The target is a DUF1987 domain-containing protein from the Bacteroidota/Chlorobiota group.

Target sequence: MSEDLKIDGTEDSPTIELNAERGEIVISGRSLPEDAFSFYAPVMNWISSYISSPKSESVFIFKLEYFNTASAKQIFKIVGMANDLSKTHKVSVKWYYDEGDRDMLSSGERFSKLTNLPFEYIQN

Starting nanobody, numbered sequentially along its chain: QVQLVESGGSLVQPGGSLRLSCAASGRTSSLKAMGWFRQAPGKEREFVAAILLGYGLTNYADSAKGRFTLSRDNTKNTVYLQMNSLKPDDTAVYYCAALDRYELRLRPEYYKYWGQGTQVTVSS

Predicted structure:
Amino acid sequence: MSEDLKIDGTEDSPTIELNAERGEIVISGRSLPEDAFSFYAPVMNWISSYISSPKSESVFIFKLEYFNTASAKQIFKIVGMANDLSKTHKVSVKWYYDEGDRDMLSSGERFSKLTNLPFEYIQN
Amino acid sequence: QVQLVESGGSLVQPGGSLRLSCAASGRTSSLKAMGWFRQAPGKEREFVAAILLGYGLTNYADSAKGRFTLSRDNTKNTVYLQMNSLKPDDTAVYYCAALDRYELRLRPEYYKYWGQGTQVTVSS
């Protein structure tokens, strides 16, 4: 149903790759947009549409080097939508972190504790 | 297929303003992203601004932020680039580009359709 959506990242904004046919939602890079709500709004709209007719299995992939508090709120909403989908479909999360980046690993663990989603933590 | 025609380029003094237009014709219903690139003599074509059609997300190169505004007229299949506070460094040929996928790409090689270019010269 949904078409794919891709947004190239910058030094301050992440790369977004949303693939409906593969059931893959990938957010990577650095997330420091001046207006996190407006930046992520297309992502929220896409996921909402995807969830209305999803694949049997979906994978949410977070490969973030850094994100600020405003972005954390948006990421939390995305994880929440994944969690809601998981009540009826197979959903997993892949959370990447750099060696020694305890803060990034801990952020993934905190999001995981608020859900019933299987998180896989992958060191870069 | 799709033809893009730019207009509005001219000679202006530093600090001046210009409005560029890009009119699309042909199979315009297939277009899902449109944007502007520019090329100064001896330089590679560089990103200025782009919009995801349908989603309304715009993005700007750092050099354009705060000075340029990308907008769209749905009734005419036309995008506009309002350029304010123009500087000599903005002197270039400005090209309209478009894609038939929801992709906001920063590199010119991803774009399928190109206009002929319109010259902007900022000089006293």

Every structure here is computed, and every verdict on binding is inferred from those models, with nothing measured.

What happens if we edit R to S at position 107, in the binder's CDR3?

Prediction: The edit is helpful, and this design becomes the parent, the one on which further edits are made. R107 only grazes target D8, and serine does the same, so the contacts do not explain the gain. A positive charge near an acidic residue is not automatically an asset.

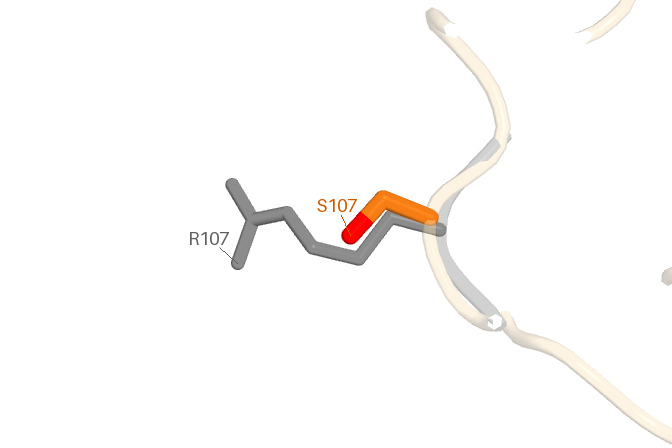
R to S at binder position 107, with the old side chain gray and the new one orange; target residues, blue in close-ups, are too distant to appear here. Throughout, dashed lines are the polar contacts of just the one model drawn; the text goes by what most predictions agree on, which may be fewer bonds.

Next door, what does L to S at position 106 do?

Prediction: The variant scores below the parent, so leucine stays. Binder L106 rests against target D8 and hydrogen-bonds to it through the backbone. Serine keeps that bond and adds another, but gives up the packing. Elsewhere, new contacts form with target N45 and D8, while CDR2 loses contacts with target L5 and I7. The extra hydrogen bonds apparently cannot repay the lost nonpolar contact.

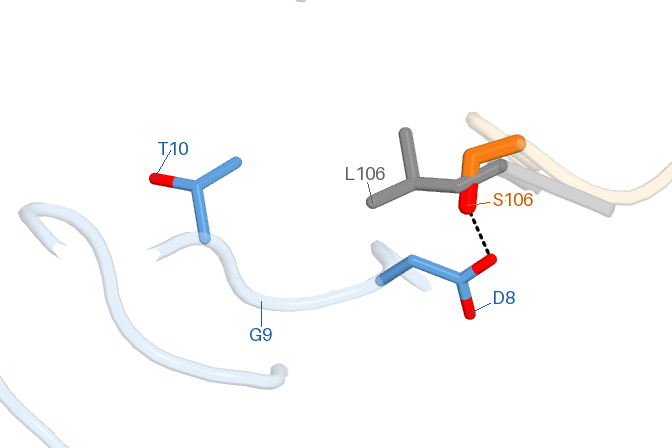
L to S at binder position 106, beside target D8, G9 and T10.

How does the binder fare with R to S at position 105, also in CDR3?

Prediction: The effect is strongly negative, and the edit is dropped. Binder R105 forms a salt bridge with target D8 and lies against target K6, despite their like charges. With serine, the binder cannot be placed reliably on the target. A short, neutral side chain presumably replaces neither arginine's charge nor its reach.

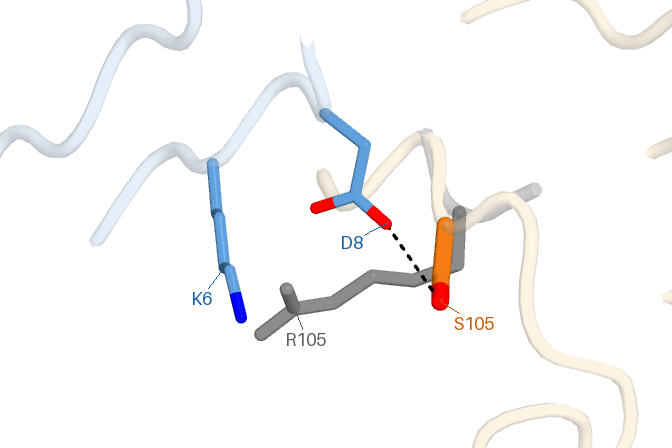
R to S at binder position 105, with target K6 and D8.

What about a bulky residue there, R to W at position 105?

Prediction: This step scores far below the parent, and R105 is kept. Again no dependable complex emerges. Tryptophan offers plenty of surface to lay against target K6, but has no charge to pair with target D8. Together, the two substitutions suggest that the salt bridge matters and that bulk alone is no substitute.

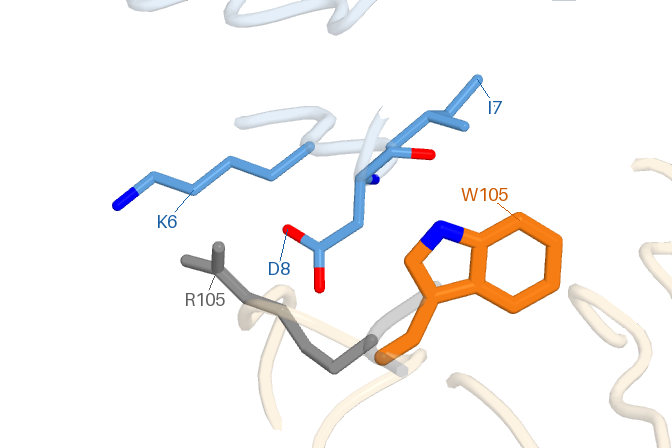
R to W at binder position 105, overlaid on the parent's pose near target K6, I7 and D8.

Moving to CDR2, what follows from Y to L at position 55?

Prediction: The modelled interface deteriorates sharply, so the parent stands. Binder Y55 sits against L5 on a target strand and P42 on a target helix. The leucine variant has no trustworthy binding arrangement. Leucine is hydrophobic too, so the likely loss is the broad, flat ring, a shape well suited to lying against proline.

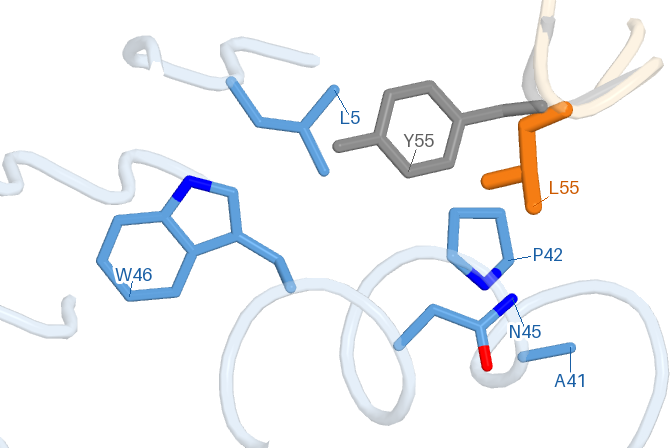
Y to L at binder position 55, overlaid on the parent's pose near target L5, A41, P42, N45 and W46.

And if the side chain branches differently, with Y to I at position 55?

Prediction: This edit is also very harmful and is discarded. The parent's contacts with target L5 and P42 give way to an uncertain placement of the whole binder. Isoleucine branches closer to the backbone than leucine, but seems no better at standing in for a ring.

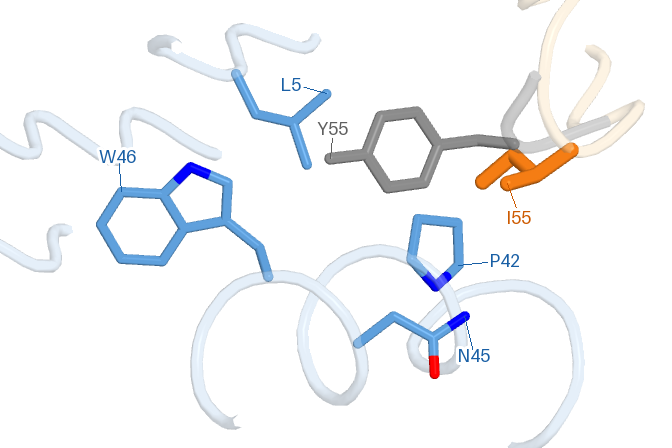
Y to I at binder position 55, overlaid on the parent's pose near target L5, P42, N45 and W46.

In CDR1, what comes of K to R at position 32?

Prediction: The modelled interface improves, and R32 joins the parent. Both lysine and arginine form a salt bridge with E3, in a target loop. Arginine spreads its charge over a flat group with several hydrogen-bond donors, which may suit that carboxylate better, although the contact is the same in kind.

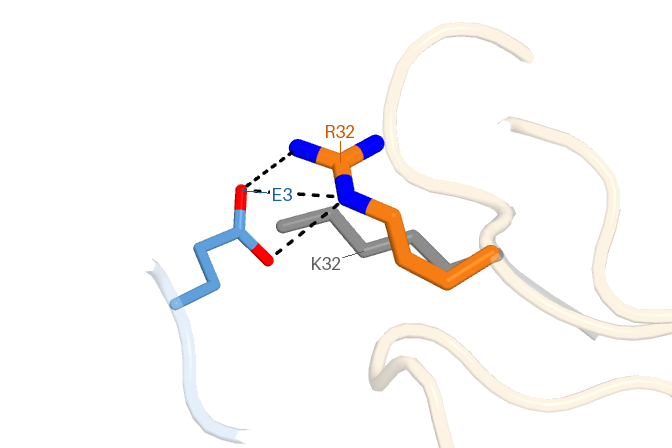
K to R at binder position 32, with target E3.

Suppose one step combines R to K at position 32, D to E at position 100 and L to G at position 106. What then?

Prediction: The combination scores far below the parent, and none of it is retained. In the parent, binder R32 pairs with target E3, binder L106 leans on target D8, and binder D100 has no lasting partner on the target. The variant yields no reliable complex. Lysine undoes an earlier gain, and glycine removes a packing side chain and may loosen CDR3, but the blame cannot be divided among the edits.

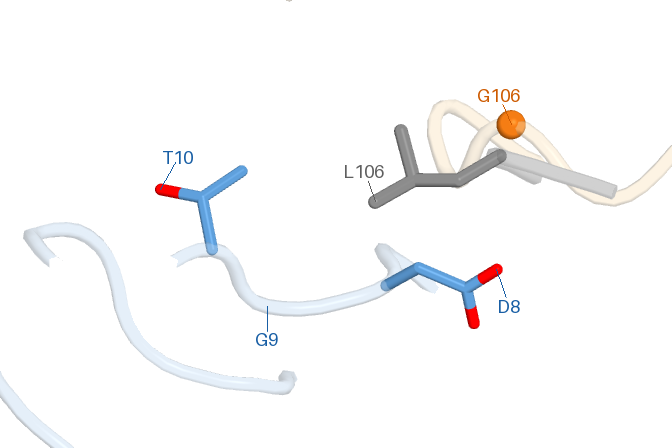
L to G at binder position 106, overlaid on the parent's pose near target D8, G9 and T10.

How does CDR2 take a charge, with Y to D at position 55?

Prediction: The effect is heavily negative, and tyrosine remains. The model no longer settles on a convincing complex. Aspartate is short and costly to strip of water, which probably makes it a poor partner for target L5 and P42, the nonpolar residues that the ring covers.

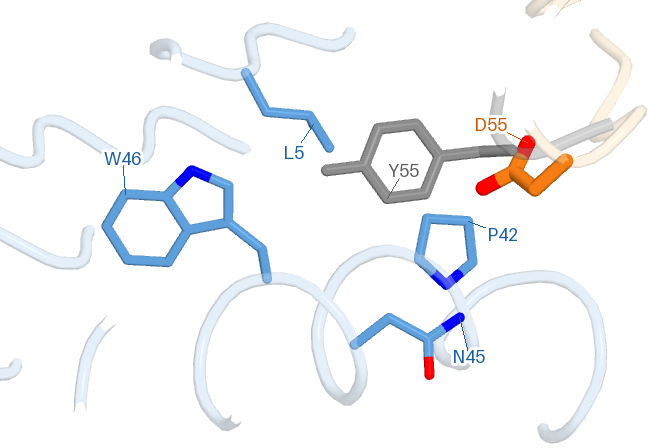
Y to D at binder position 55, overlaid on the parent's pose near target L5, P42, N45 and W46.

Now that the parent carries R32, what does L to S at position 106 do?

Prediction: It is harmful again, and L106 is kept. Serine once more trades packing against target D8 for an added hydrogen bond, and binder Y55 again loses target L5. Binder D62 is no longer close to the like-charged target E11, but any relief seems too small to compensate.

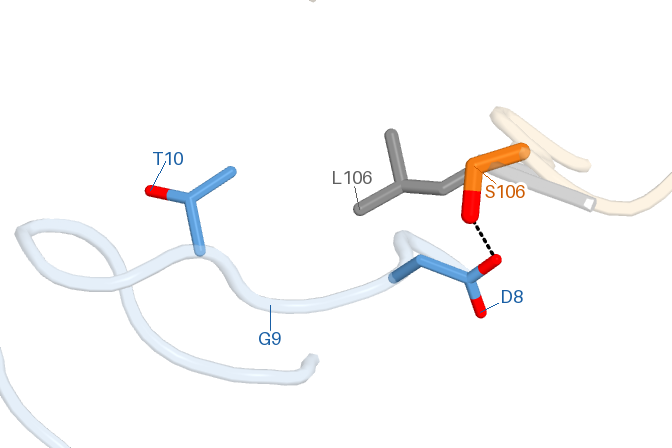
L to S at binder position 106, shown with target D8, G9 and T10.

What if a side chain is removed altogether, with Y to G at position 55?

Prediction: The design scores far below the parent and is set aside. Glycine makes no stable contact where tyrosine meets target L5 and P42, and binder L52 also loses target I7. Aliphatic, acidic and minimal replacements have all fared badly, which points to the ring as the feature that counts.

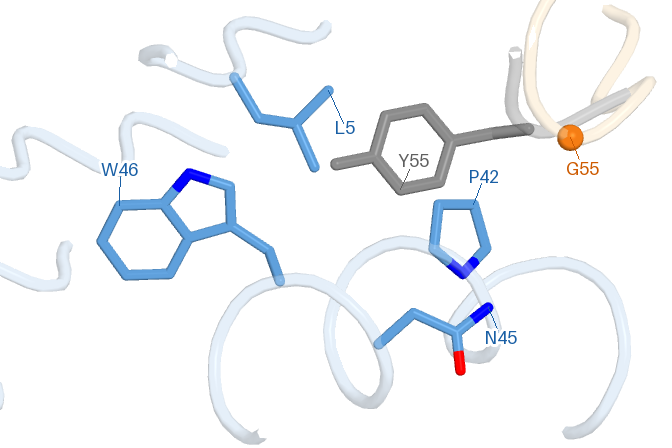
Y to G at binder position 55, with target L5, P42, N45 and W46.

What should we expect from A to S at position 33, Y to F at position 55 and P to A at position 108, one edit in each CDR?

Prediction: The joint effect is positive, and all three edits pass into the parent. Binder positions 33 and 108 have no persistent target contact before or after. At position 55, the ring keeps target P42 but exchanges L5 for A41 and N45, so it now rests wholly on the helix. Binder L52 moves from target I7 to P42, binder L57 leaves I7 and P42 and lies against target F39, and binder Y102 gains a backbone hydrogen bond to target E3. Losing the hydroxyl may let the ring settle differently, but no variant isolates that edit, so the credit belongs to the set.

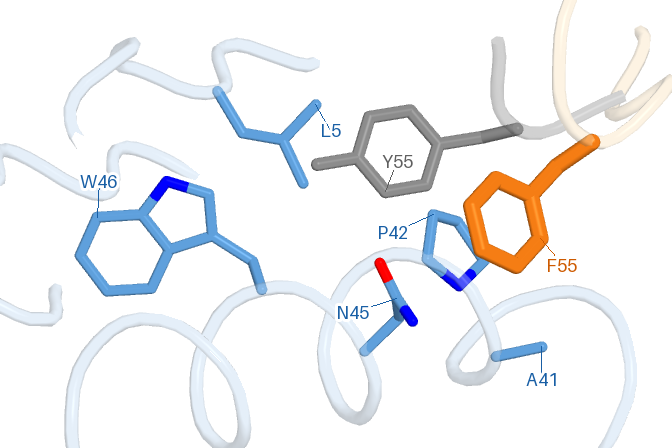
Y to F at binder position 55, with target L5, A41, P42, N45 and W46.

How do L to K at position 52, F to W at position 55 and L to Y at position 104 work together?

Prediction: They are severely harmful, and the parent is unchanged. Before the edits, binder L52 and F55 share target P42, while binder L104 touches target I7 and makes backbone-to-backbone hydrogen bonds with target K6 and D8. Afterwards there is no credible placement. A buried charge or crowding by the larger rings could be responsible, and this step cannot separate them.

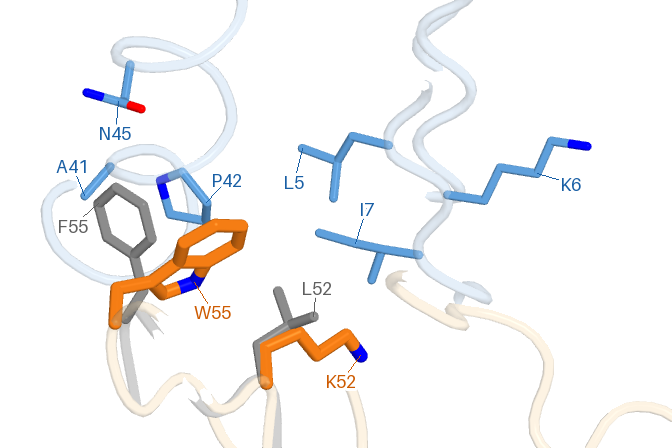
F to W at binder position 55 and L to K at position 52, overlaid on the parent's pose near target L5, I7, A41, P42 and N45.

Where do R to K at position 32, F to I at position 55 and L to Y at position 57 take us?

Prediction: The modelled interface deteriorates greatly, and the edits are dropped. Binder K32 still pairs with target E3, but binder I55 keeps only P42 of the ring's helix contacts. Binder Y57 reaches target I7 and P42 as well as F39. Meanwhile binder L52 slips from P42 back to I7, and binder Y102 loses its hydrogen bond to E3 and its contact with target L5. Both K32 and I55 have compared poorly before, so Y57 cannot be judged alone.

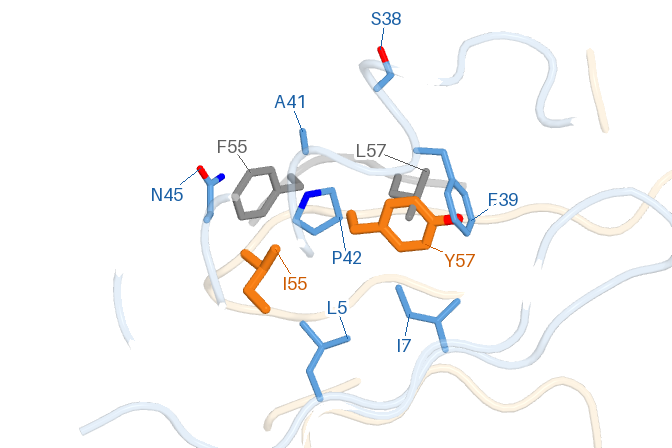
L to Y at binder position 57 and F to I at position 55, with target I7, F39, A41, P42 and N45 among the residues drawn.

What does a charge reversal in CDR3 bring, K to D at position 112?

Prediction: The variant scores above the parent and replaces it. Neither residue holds a steady contact with the target, so there is no direct explanation. An effect on the loop's shape or the binder's charge distribution is possible, but that is conjecture.

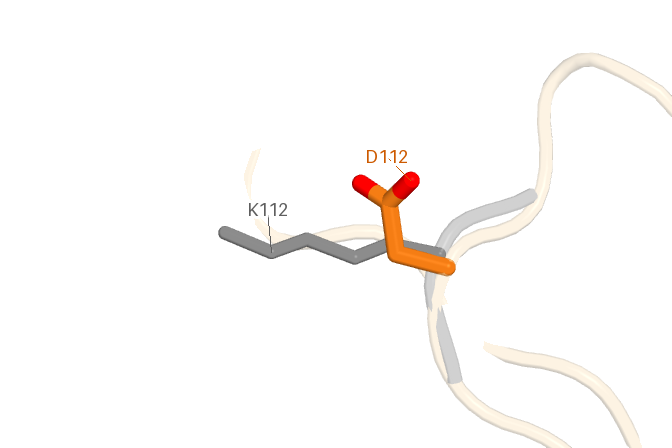
K to D at binder position 112, with no target residue near enough to draw.

Back in CDR2, how does L to H at position 57 turn out?

Prediction: Its effect is strongly negative, so leucine stays. Histidine touches target F39 just as leucine does, but binder F55 loses target A41. That is a small visible change for so large a drop. Perhaps the polar imidazole is a poor match for a hydrophobic patch, even when it fits there.

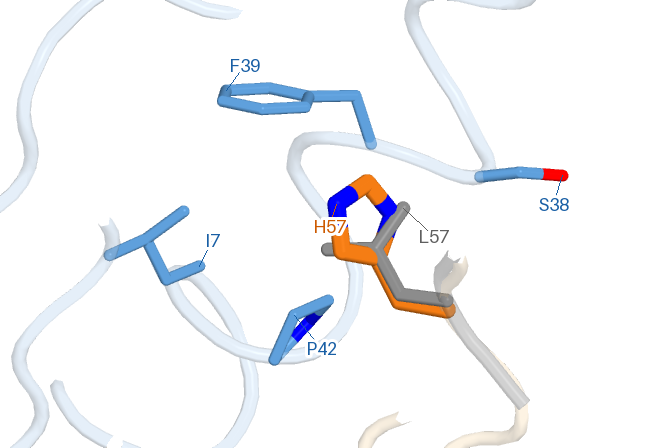
L to H at binder position 57, with target I7, S38, F39 and P42.

What if L to H at position 57 comes with L to I at position 52 and F to Y at position 55?

Prediction: This step scores far below the parent and is not carried forward. CDR2's contacts shift toward the target strand: binder I52 exchanges P42 for L5 and I7, binder Y55 trades A41 and N45 for L5, and binder H57 adds I7 and P42 to F39. Binder R105 switches its packing from target K6 to D8, and framework K65 loses its salt bridge with target D12. Histidine alone is already very harmful, and its companions do not rescue it.

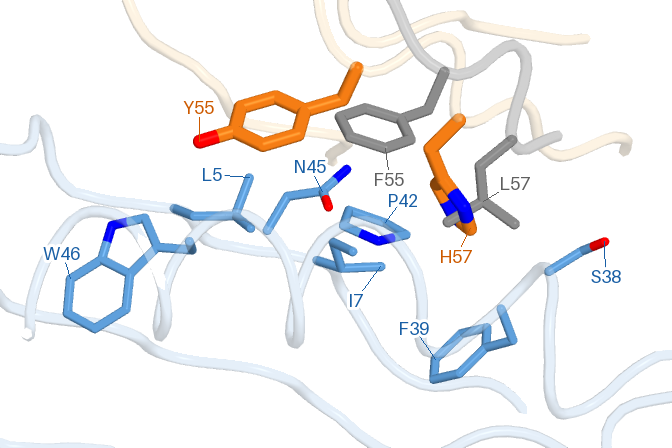
F to Y at binder position 55 and L to H at position 57, with target L5, I7, F39, P42 and N45 among the residues drawn.

The best design overall carries R32, S33, F55, S107, A108 and D112. It scores far above the starting nanobody, and its interface is predicted with confidence.

Final sequence: QVQLVESGGSLVQPGGSLRLSCAASGRTSSLRSMGWFRQAPGKEREFVAAILLGFGLTNYADSAKGRFTLSRDNTKNTVYLQMNSLKPDDTAVYYCAALDRYELRLSAEYYDYWGQGTQVTVSS

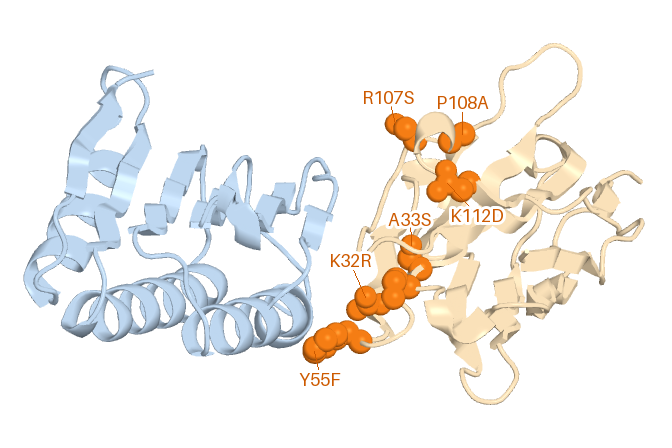
The whole final complex, with the target pale blue, the binder pale orange and side chains that differ from the start as orange spheres.

So what does this target want from a binder? The predictions favor a CDR3 that runs along target K6, I7 and D8, held by backbone hydrogen bonds from binder Y102, L104 and L106. In that loop they favor arginine at position 105 to pair with D8, and leucine at 106 to pack against it. In CDR1, arginine at 32 is preferred to lysine opposite target E3.

Against the target helix, the predictions favor a nonpolar CDR2, with a six-membered aromatic ring at position 55 over target P42. In the best design this is phenylalanine, flanked by binder L52 on P42 and binder L57 on target F39. They argue against a nonaromatic residue at binder position 55, histidine at 57, losing the charge at 105, and trading the packing at 106 for a hydrogen bond.